Target, small, acid-soluble spore protein N from Bacillaceae: MPYQKDKQQAFHAAQQAFLQAEEAVGHIEVHAPEYGRNLKRAHKEIEEATQQIDKALGVASEHQKRQLEQFQEQLEGFTSSIE

Starting nanobody (VHH): QVQLQESGGGLVQPGGSLRLSCAASGSDFDLLKMGWYRQDPGKGRELVALITNDGRAFYAGSVKGRFTISRDNAKNTVYLEMSSLKPEDTAVYYCNASVRDSSDDIEFFWGQGTQVTVSS

This is the structural model for those sequences.
Amino acid sequence: MPYQKDKQQAFHAAQQAFLQAEEAVGHIEVHAPEYGRNLKRAHKEIEEATQQIDKALGVASEHQKRQLEQFQEQLEGFTSSIE
Amino acid sequence: QVQLQESGGGLVQPGGSLRLSCAASGSDFDLLKMGWYRQDPGKGRELVALITNDGRAFYAGSVKGRFTISRDNAKNTVYLEMSSLKPEDTAVYYCNASVRDSSDDIEFFWGQGTQVTVSS
Repeated sequence: MPYQKDKQQAFHAAQQAFLQAEEAVGHIEVHAPEYGRNLKRAHKEIEEATQQIDKALGVASEHQKRQLEQFQEQLEGFTSSIE
Repeated sequence: QVQLQESGGGLVQPGGSLRLSCAASGSDFDLLKMGWYRQDPGKGRELVALITNDGRAFYAGSVKGRFTISRDNAKNTVYLEMSSLKPEDTAVYYCNASVRDSSDDIEFFWGQGTQVTVSS
């Protein structure tokens, strides 16, 4: 049975991974020489955030679950925008 | 509690232009990360444009070069200027904002949406 401390740690790890994915997406510039590298980084960060959110959902409270589902929706929007 | 109000949608011919506005209230505007998403019926929302706290703008590949996101801090408003509009840009456009609360958790807010229809 998860404890409150474990739920907060998992939630904050997922949030940090989401922020890293958002930052990576924000660095993509189609005409920049770094485009290919930044695109690859964004895909990697989105995948890592997806994994952290899945882990956090395993122990999340109902309130945290709604917030994690918002992160999932945002990540799906990022994925669609960089395809 | 952040409240967002979109405006500026409507019907426009292909090749036309629109300017969407999103007025924000209920928080210090400088703390908000802002973005525009769009949604076709039966699909998830797609990120269209994002403006980060440090002023970086991101655009979906399908709109790059045609859309511009900007902000006016004096009016607490973010804009999406859309040009060279195509039928595939038809969607409900949603303003999105995020902010860190007092517990350092990210909180998301959505507007009600504004319809953009591009049709001859």

The site lay mainly on helical parts of the target and combined hydrophobic residues (Phe11, Phe18, Leu19, Val25, Phe71, Phe78) with glutamines, glutamates and serines. The binder's CDR3 covered the target around Gln15, Phe18 and Phe71, while its CDR2 reached target Val25 and Ser81. Binder Lys33 in CDR1 and Arg45 in the framework formed salt bridges with target Glu22 and Glu73, respectively.

All structures and binding effects described here were computed, not measured in a laboratory. Residues are numbered sequentially along each chain, without an antibody numbering scheme. Substitutions were made in the binder, and each variant was compared with the parent sequence, the best design up to that point.

## Variant 1: Arg56Gln

Arg56 in CDR2 grazed target Gly26 and His27. Replacing it with glutamine was predicted to leave binding about the same, and the parent sequence was kept. Gln56 made no lasting contact, suggesting that the arginine's charge and reach contributed little.

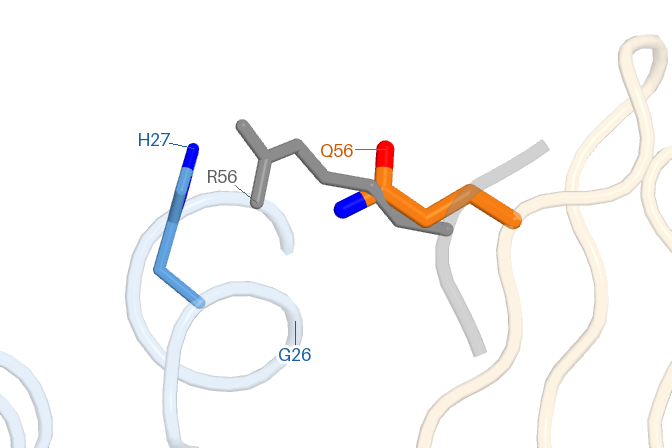
Arg56Gln near target Gly26 and His27, with the old side chain in gray, the new one in orange and target residues in blue. Each close-up shows one of several predicted models, with close polar atoms joined by dashes; the text goes by what most predictions agree on, which may be fewer bonds.

## Variant 2: Phe108Asn

Phe108 in CDR3 packed against target Phe18, Gln70, Phe71 and Gln74. Its substitution by asparagine was predicted to impair binding and was not retained. The variant could not be placed reliably on the target. A small polar amide probably could not replace the ring's packing against the target phenylalanines.

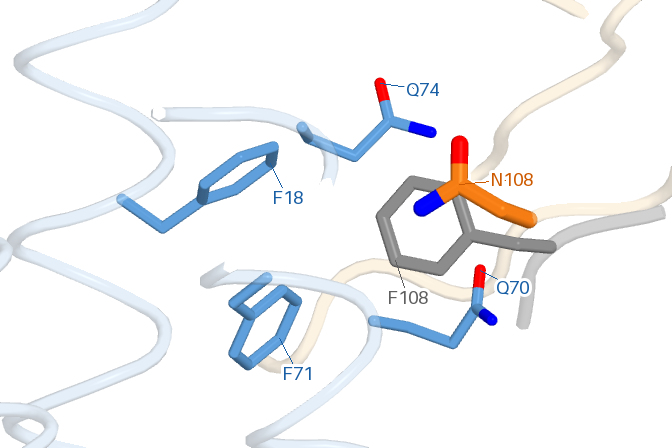
Phe108Asn overlaid on the parent's pose, with target Phe18, Gln70, Phe71 and Gln74.

## Variant 3: Leu50Lys and Ile106Tyr

Leu50 in CDR2 lay at the edge of target Glu22. Ile106 in CDR3 packed against target Gln15, Phe18, Leu19 and Phe71 and made a backbone hydrogen bond to Gln15. The pair of substitutions was strongly disfavored by the calculation and dropped. No dependable binding mode emerged. Tyrosine may have fitted the isoleucine's space poorly, but the lysine could also have been responsible.

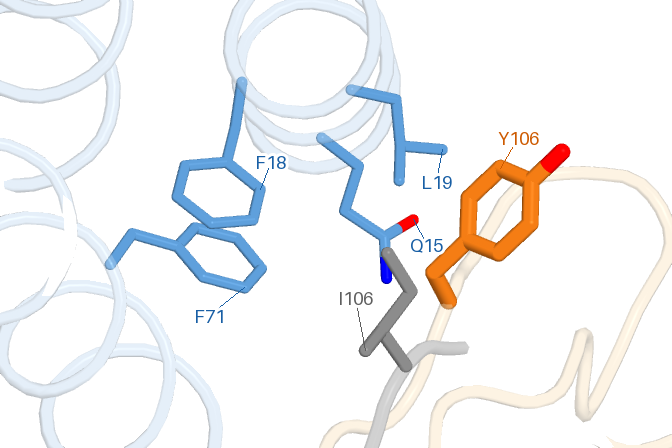
Ile106Tyr with target Gln15, Phe18, Leu19 and Phe71.

## Variant 4: Asp105Val

Asp105 in CDR3 rested against target Phe11 and hydrogen-bonded to target His12. Valine here was predicted to improve binding, and the variant became the parent sequence. Val105 kept the Phe11 contact without the hydrogen bond, and binder Glu107 gained a hydrogen bond to target Gln67. A nonpolar side chain probably suited the aromatic ring better than a carboxylate, which is costly to remove from water.

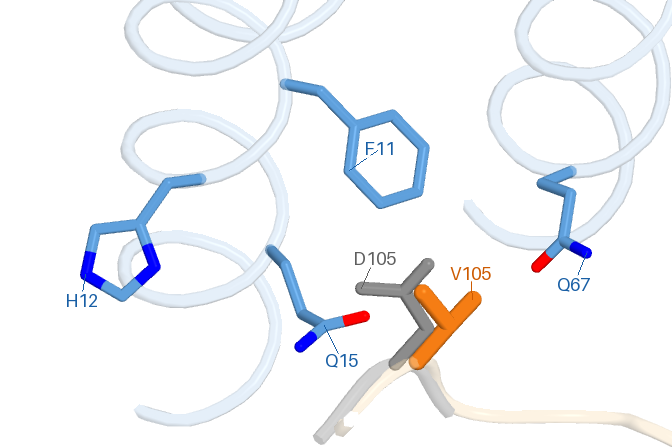
Asp105Val with target Phe11, His12, Gln15 and Gln67.

## Variant 5: Phe58Tyr and Glu107Gln

Phe58 in CDR2 packed against target Val25, Gly26 and Ser81, and Glu107 in CDR3 hydrogen-bonded to target Gln67. The variant was predicted to bind better, and both substitutions were carried forward. Tyr58 packed against target Val25, Ile28 and Ser81 and hydrogen-bonded to the serine's side chain and backbone, whereas Gln107 only brushed Gln67. The added hydroxyl offered a plausible explanation, although neither substitution was tested alone.

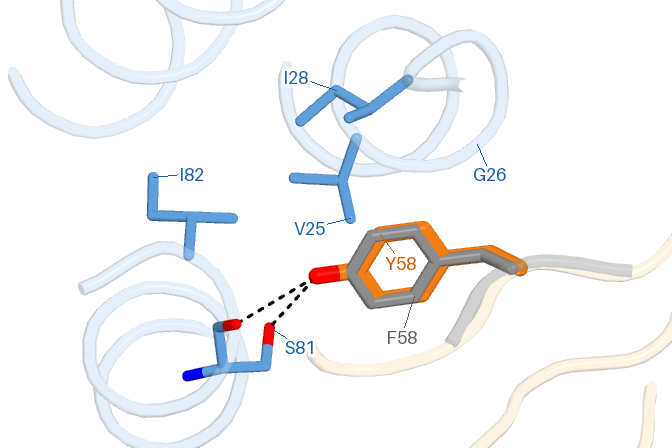
Phe58Tyr with target Val25, Gly26, Ile28, Ser81 and Ile82.

## Variant 6: Asn96Ser and Phe108Gln

Asn96, at the base of CDR3, made marginal contact with target Gln74, while Phe108 lay against target Phe18, Gln70, Phe71 and Gln74. Together, the substitutions were predicted to impair binding greatly, and neither was kept. The binder adopted a different pose, with Ser96 just reaching target Gln16 and Gln108 against target His12. Loss of the aromatic ring was a likely cause, as with Phe108Asn, though Ser96 may have contributed.

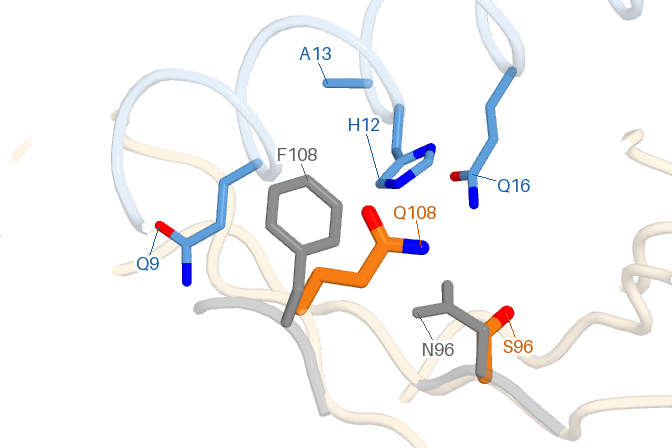
Phe108Gln and Asn96Ser near target Gln9, His12, Ala13 and Gln16, with the parent overlaid on the variant's pose.

## Variant 7: Ile106Leu

Ile106, which packed among target Gln15, Phe18, Leu19 and Phe71, was exchanged for its isomer. The variant was predicted to bind much worse and was discarded. It bound in another pose in the model, where Leu106 only skimmed target Gln9 and Ala13. Because size and hydrophobicity were essentially unchanged, the original fit probably depended on isoleucine's branching at the beta carbon.

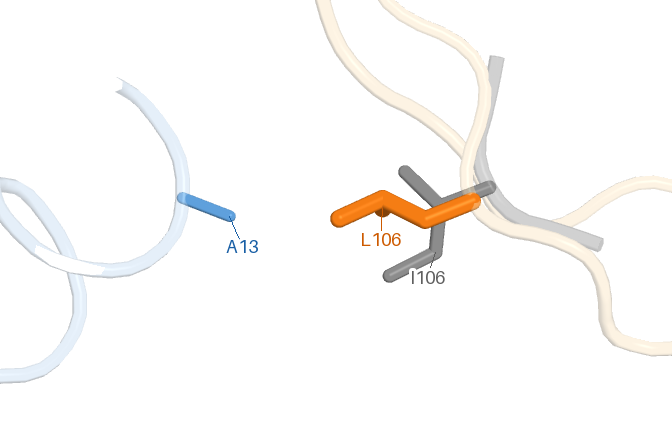
Ile106Leu near target Ala13, with the parent overlaid on the variant's pose.

## Variant 8: Leu50His and Val105Lys

Leu50 lightly touched target Glu22, and Val105 packed against target Phe11. The calculation strongly disfavored this combination, so the parent sequence stood. The position of the binder was left uncertain. Both substitutions replaced a nonpolar side chain with a polar one, and either could have disturbed the packing.

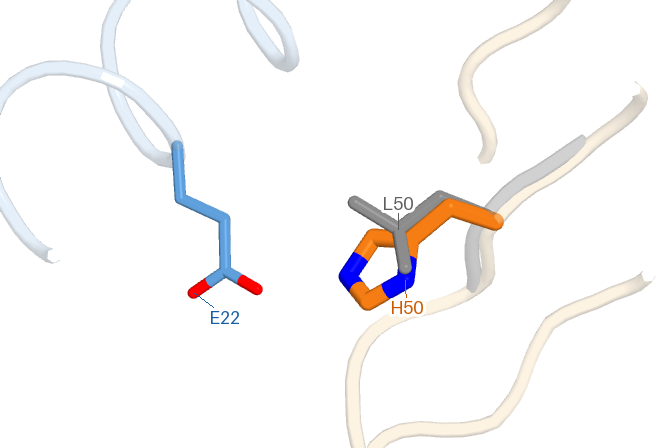
Leu50His overlaid on the parent's pose, with target Glu22.

## Variant 9: Arg100Leu and Gln107Gly

Both CDR3 residues made only slight contacts, Arg100 with target Gln15 and Leu19, and Gln107 with target Gln67. The substitutions were predicted to impair binding severely and were not adopted. No reliable pose was found, an effect that such light contacts did not explain. Glycine between binder Ile106 and Phe108 may have loosened the loop, or Arg100 may have supported its shape.

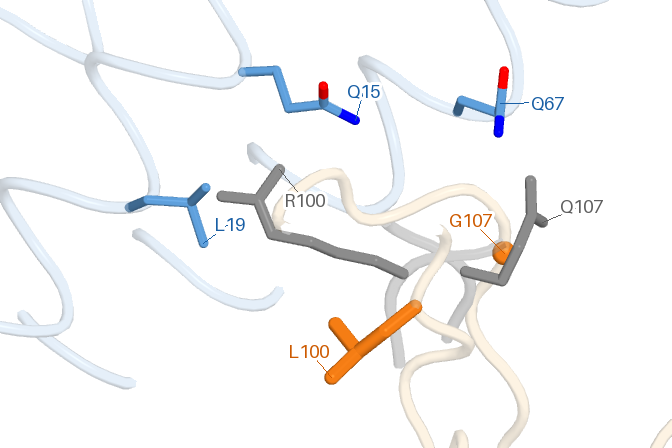
Arg100Leu and Gln107Gly with target Gln15, Leu19 and Gln67.

## Variant 10: Ile106His

Histidine replaced the isoleucine that contacted target Gln15, Phe18, Leu19 and Phe71. This variant was predicted to bind worse and was set aside. In an altered pose, His106 packed against target Ala13 and hydrogen-bonded to target Gln52. The flat, polar ring apparently could not reproduce isoleucine's fit at the original site.

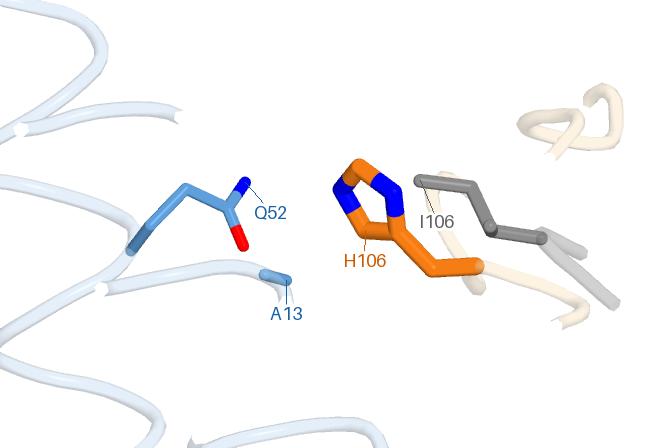
Ile106His near target Ala13 and Gln52, with the parent overlaid on the variant's pose.

## Variant 11: Tyr58Phe and Val105Asp

These substitutions restored the starting residues in place of Tyr58, which packed against target Val25 and Ile28 and hydrogen-bonded to Ser81, and Val105, which lay against target Phe11. The reversal was disfavored by the calculation and was not kept.

Phe58 packed against target Val25 and Gly26 without hydrogen bonding, and Asp105 still met Phe11. Target Ser81 lost its contacts with binder Leu47 and Gly61 but gained one with binder Glu46. The result agreed with the earlier preference for valine at position 105 and did not isolate the hydroxyl's role.

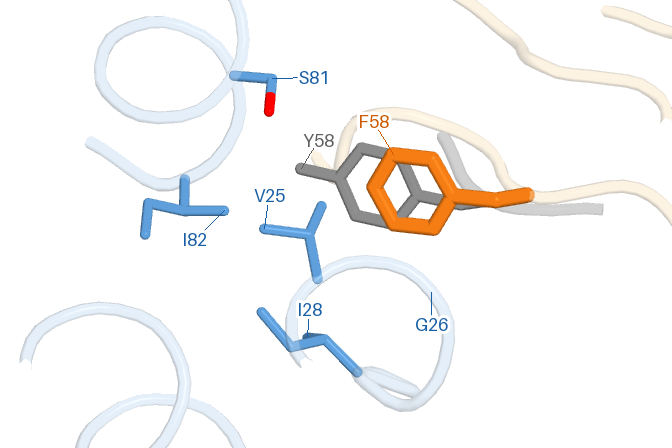
Tyr58Phe with target Val25, Gly26, Ile28, Ser81 and Ile82.

## Variant 12: Lys33Leu and Tyr58Met

Lys33 in CDR1 formed a salt bridge with target Glu22, and Tyr58 engaged target Val25, Ile28 and Ser81. The variant was predicted to bind far worse, leaving the parent sequence unchanged.

The pose shifted, placing Leu33 loosely beside target Gln16 and Gln20, and Met58 against target Leu19, Gln20 and Glu23. Binder Leu47 and Ile106 lost their backbone hydrogen bonds to target Gly77 and Gln15, respectively, and binder Glu46 left target Ser80. Removing both a charge pair and a hydrogen-bonding ring probably left the binder less well aligned, though their shares were unknown.

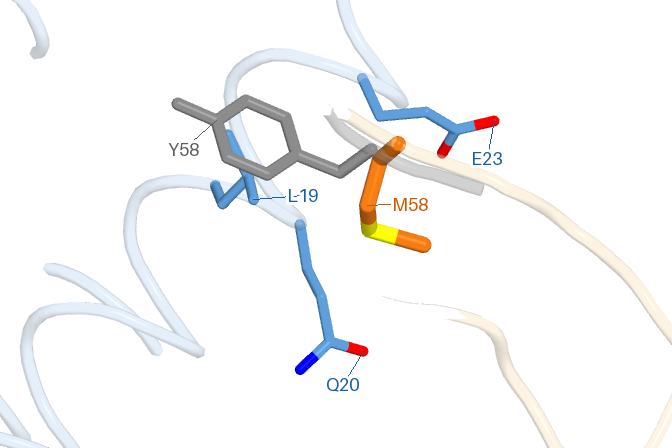
Tyr58Met near target Leu19, Gln20 and Glu23, with the parent overlaid on the variant's pose.

## Variant 13: Ala57Ile

Ala57 in CDR2 had no persistent contact with the target. Isoleucine at this position was favored by the calculation and entered the parent sequence.

Ile57 itself only grazed target Gly26. In the framework, Glu46 gained packing against target Ser81, Leu47 a backbone hydrogen bond to it, and Trp110 packing against target Glu73, while Ala60 and Gly61 lost their contacts with Ser81. The predicted gain may therefore have been indirect, arising from a small adjustment in how the binder sat.

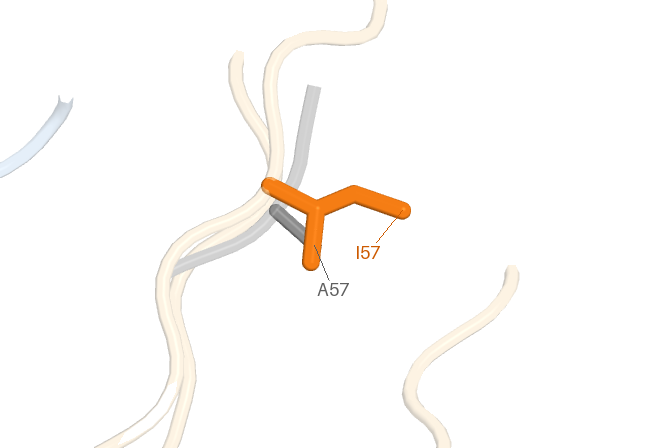
Ala57Ile, with no target residue close enough to be drawn.

## Variant 14: Phe108Tyr

This substitution added a hydroxyl to the ring that packed against target Phe18, Gln70, Phe71 and Gln74. It was predicted to impair binding greatly and was rejected. The calculation yielded no trustworthy pose. Together with the asparagine and glutamine variants, this suggested that the site needed a wholly nonpolar ring and had no room or partner for a hydroxyl.

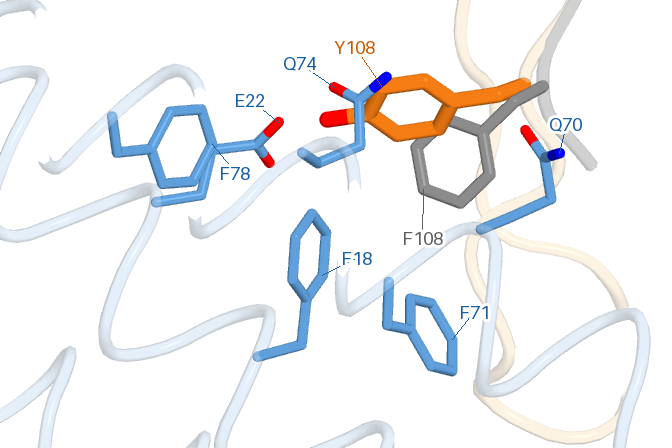
Phe108Tyr overlaid on the parent's pose, with target Phe18, Glu22, Gln70, Phe71, Gln74 and Phe78.

## Variant 15: Ile106Leu

Leucine was tested in the parent sequence carrying Ile57, where Ile106 still contacted target Gln15, Phe18, Leu19 and Phe71. It was strongly disfavored by the calculation, and isoleucine stayed. This time the binder had no well-defined placement, again suggesting that hydrophobicity without the matching shape was insufficient.

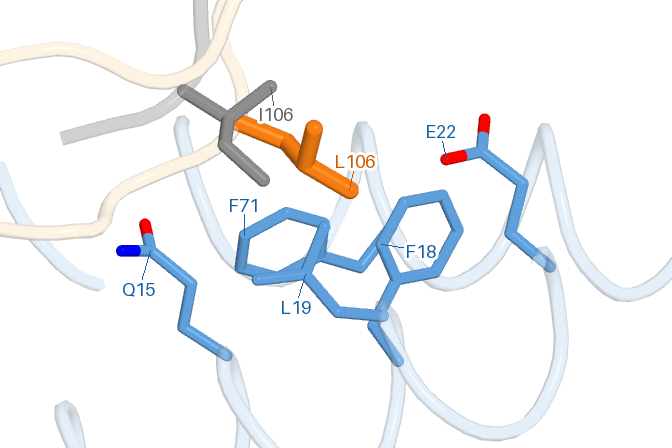
Ile106Leu overlaid on the parent's pose, with target Gln15, Phe18, Leu19, Glu22 and Phe71.

## Variant 16: Tyr58Phe and Asp104Ser

Tyr58 packed against target Val25, Ile28 and Ser81 and hydrogen-bonded to the serine, while Asp104 in CDR3 made a backbone hydrogen bond to target Gln15. The variant was predicted to bind worse and was not carried forward.

Ser104 preserved the backbone bond. Phe58 kept its packing and also reached target Ile82, but hydrogen bonds to Ser81 from both position 58 and binder Leu47 disappeared. New contacts from binder Ala60 to target Ser81 and binder Trp110 to target Gln70 evidently did not compensate. The missing hydroxyl was the likelier cause, although an effect of Ser104 could not be excluded.

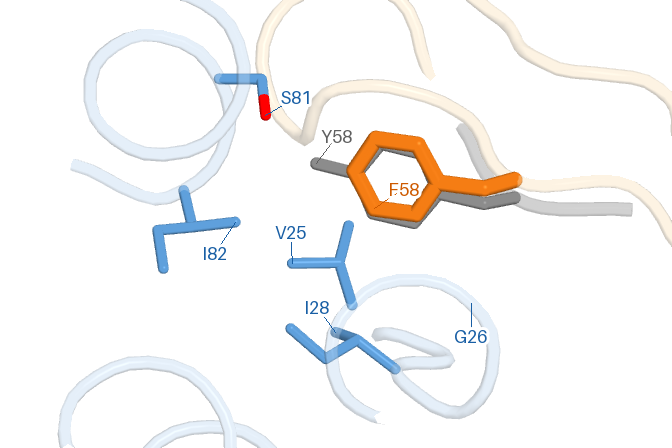
Tyr58Phe with target Val25, Gly26, Ile28, Ser81 and Ile82.

## Variant 17: Val105Ile

In this parent sequence, Val105 packed against target Phe11 and Gln67. Isoleucine made little difference to predicted binding, and valine was retained. Ile105 packed against Phe11 alone, and binder Trp110 gained a hydrogen bond to target Gln70. Either beta-branched, nonpolar residue appeared sufficient beside Phe11.

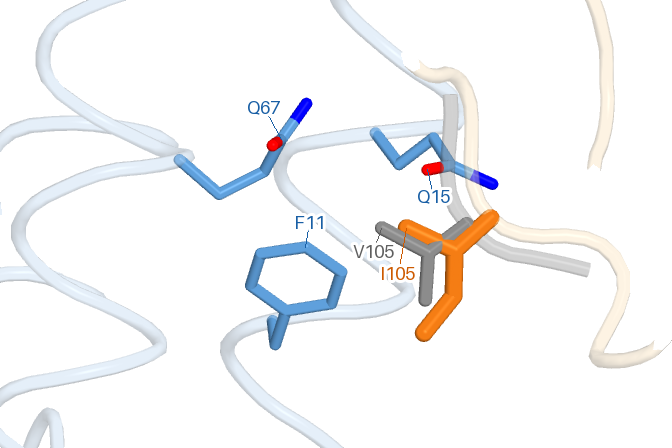
Val105Ile with target Phe11, Gln15 and Gln67.

## Variant 18: Ile106His

Histidine was likewise tested in the parent sequence carrying Ile57, replacing the isoleucine among target Gln15, Phe18, Leu19 and Phe71. A large loss of binding was predicted, and the substitution was dropped. No convincing pose was obtained, consistent with a close steric preference for isoleucine.

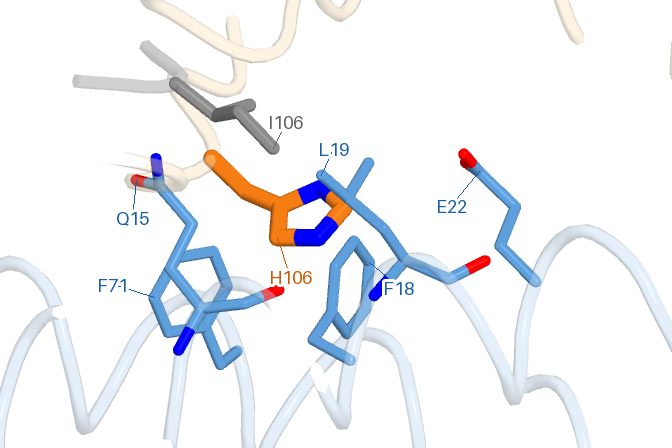
Ile106His overlaid on the parent's pose, with target Gln15, Phe18, Leu19, Glu22 and Phe71.

## Final design and target preferences

The best design was variant 13, which carried Ala57Ile, Phe58Tyr, Asp105Val and Glu107Gln. It was predicted to bind far better than the starting nanobody, and its interface was modelled with confidence.

Final sequence: QVQLQESGGGLVQPGGSLRLSCAASGSDFDLLKMGWYRQDPGKGRELVALITNDGRIYYAGSVKGRFTISRDNAKNTVYLEMSSLKPEDTAVYYCNASVRDSSDVIQFFWGQGTQVTVSS

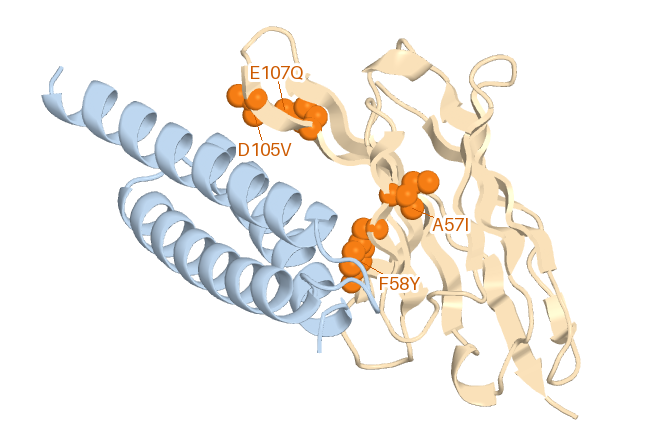
The final complex, with the target in pale blue, the binder in pale orange and side chains that differ from the start as orange spheres.

The predictions favored a closely fitted hydrophobic CDR3, with Ile106 against target Gln15, Phe18, Leu19 and Phe71, and Phe108 against target Phe18, Gln70, Phe71 and Gln74. Valine or isoleucine suited binder position 105 beside target Phe11. In CDR2, Ile57 was favored, probably indirectly, as were designs with Tyr58, whose ring met target Val25 and Ile28 and whose hydroxyl engaged Ser81. Tyr58 was only ever changed alongside other residues.

Polar contacts surrounded this core in the final model. Binder Lys33 and Arg45 paired with target Glu22 and Glu73, binder Tyr37 and Gln107 hydrogen-bonded to target Gln74 and Gln67, and the backbone of binder Leu47 bonded to target Gly77 and Ser81. None of these binder residues was substituted on its own.

The calculations argued against aspartate at binder position 105 and, less directly, against the paired substitutions that put polar residues at position 50, removed Lys33, or introduced Leu100 and Gly107. Most clearly, they favored leaving Ile106 and Phe108 intact, since even leucine at 106 and tyrosine at 108 were predicted to impair binding greatly.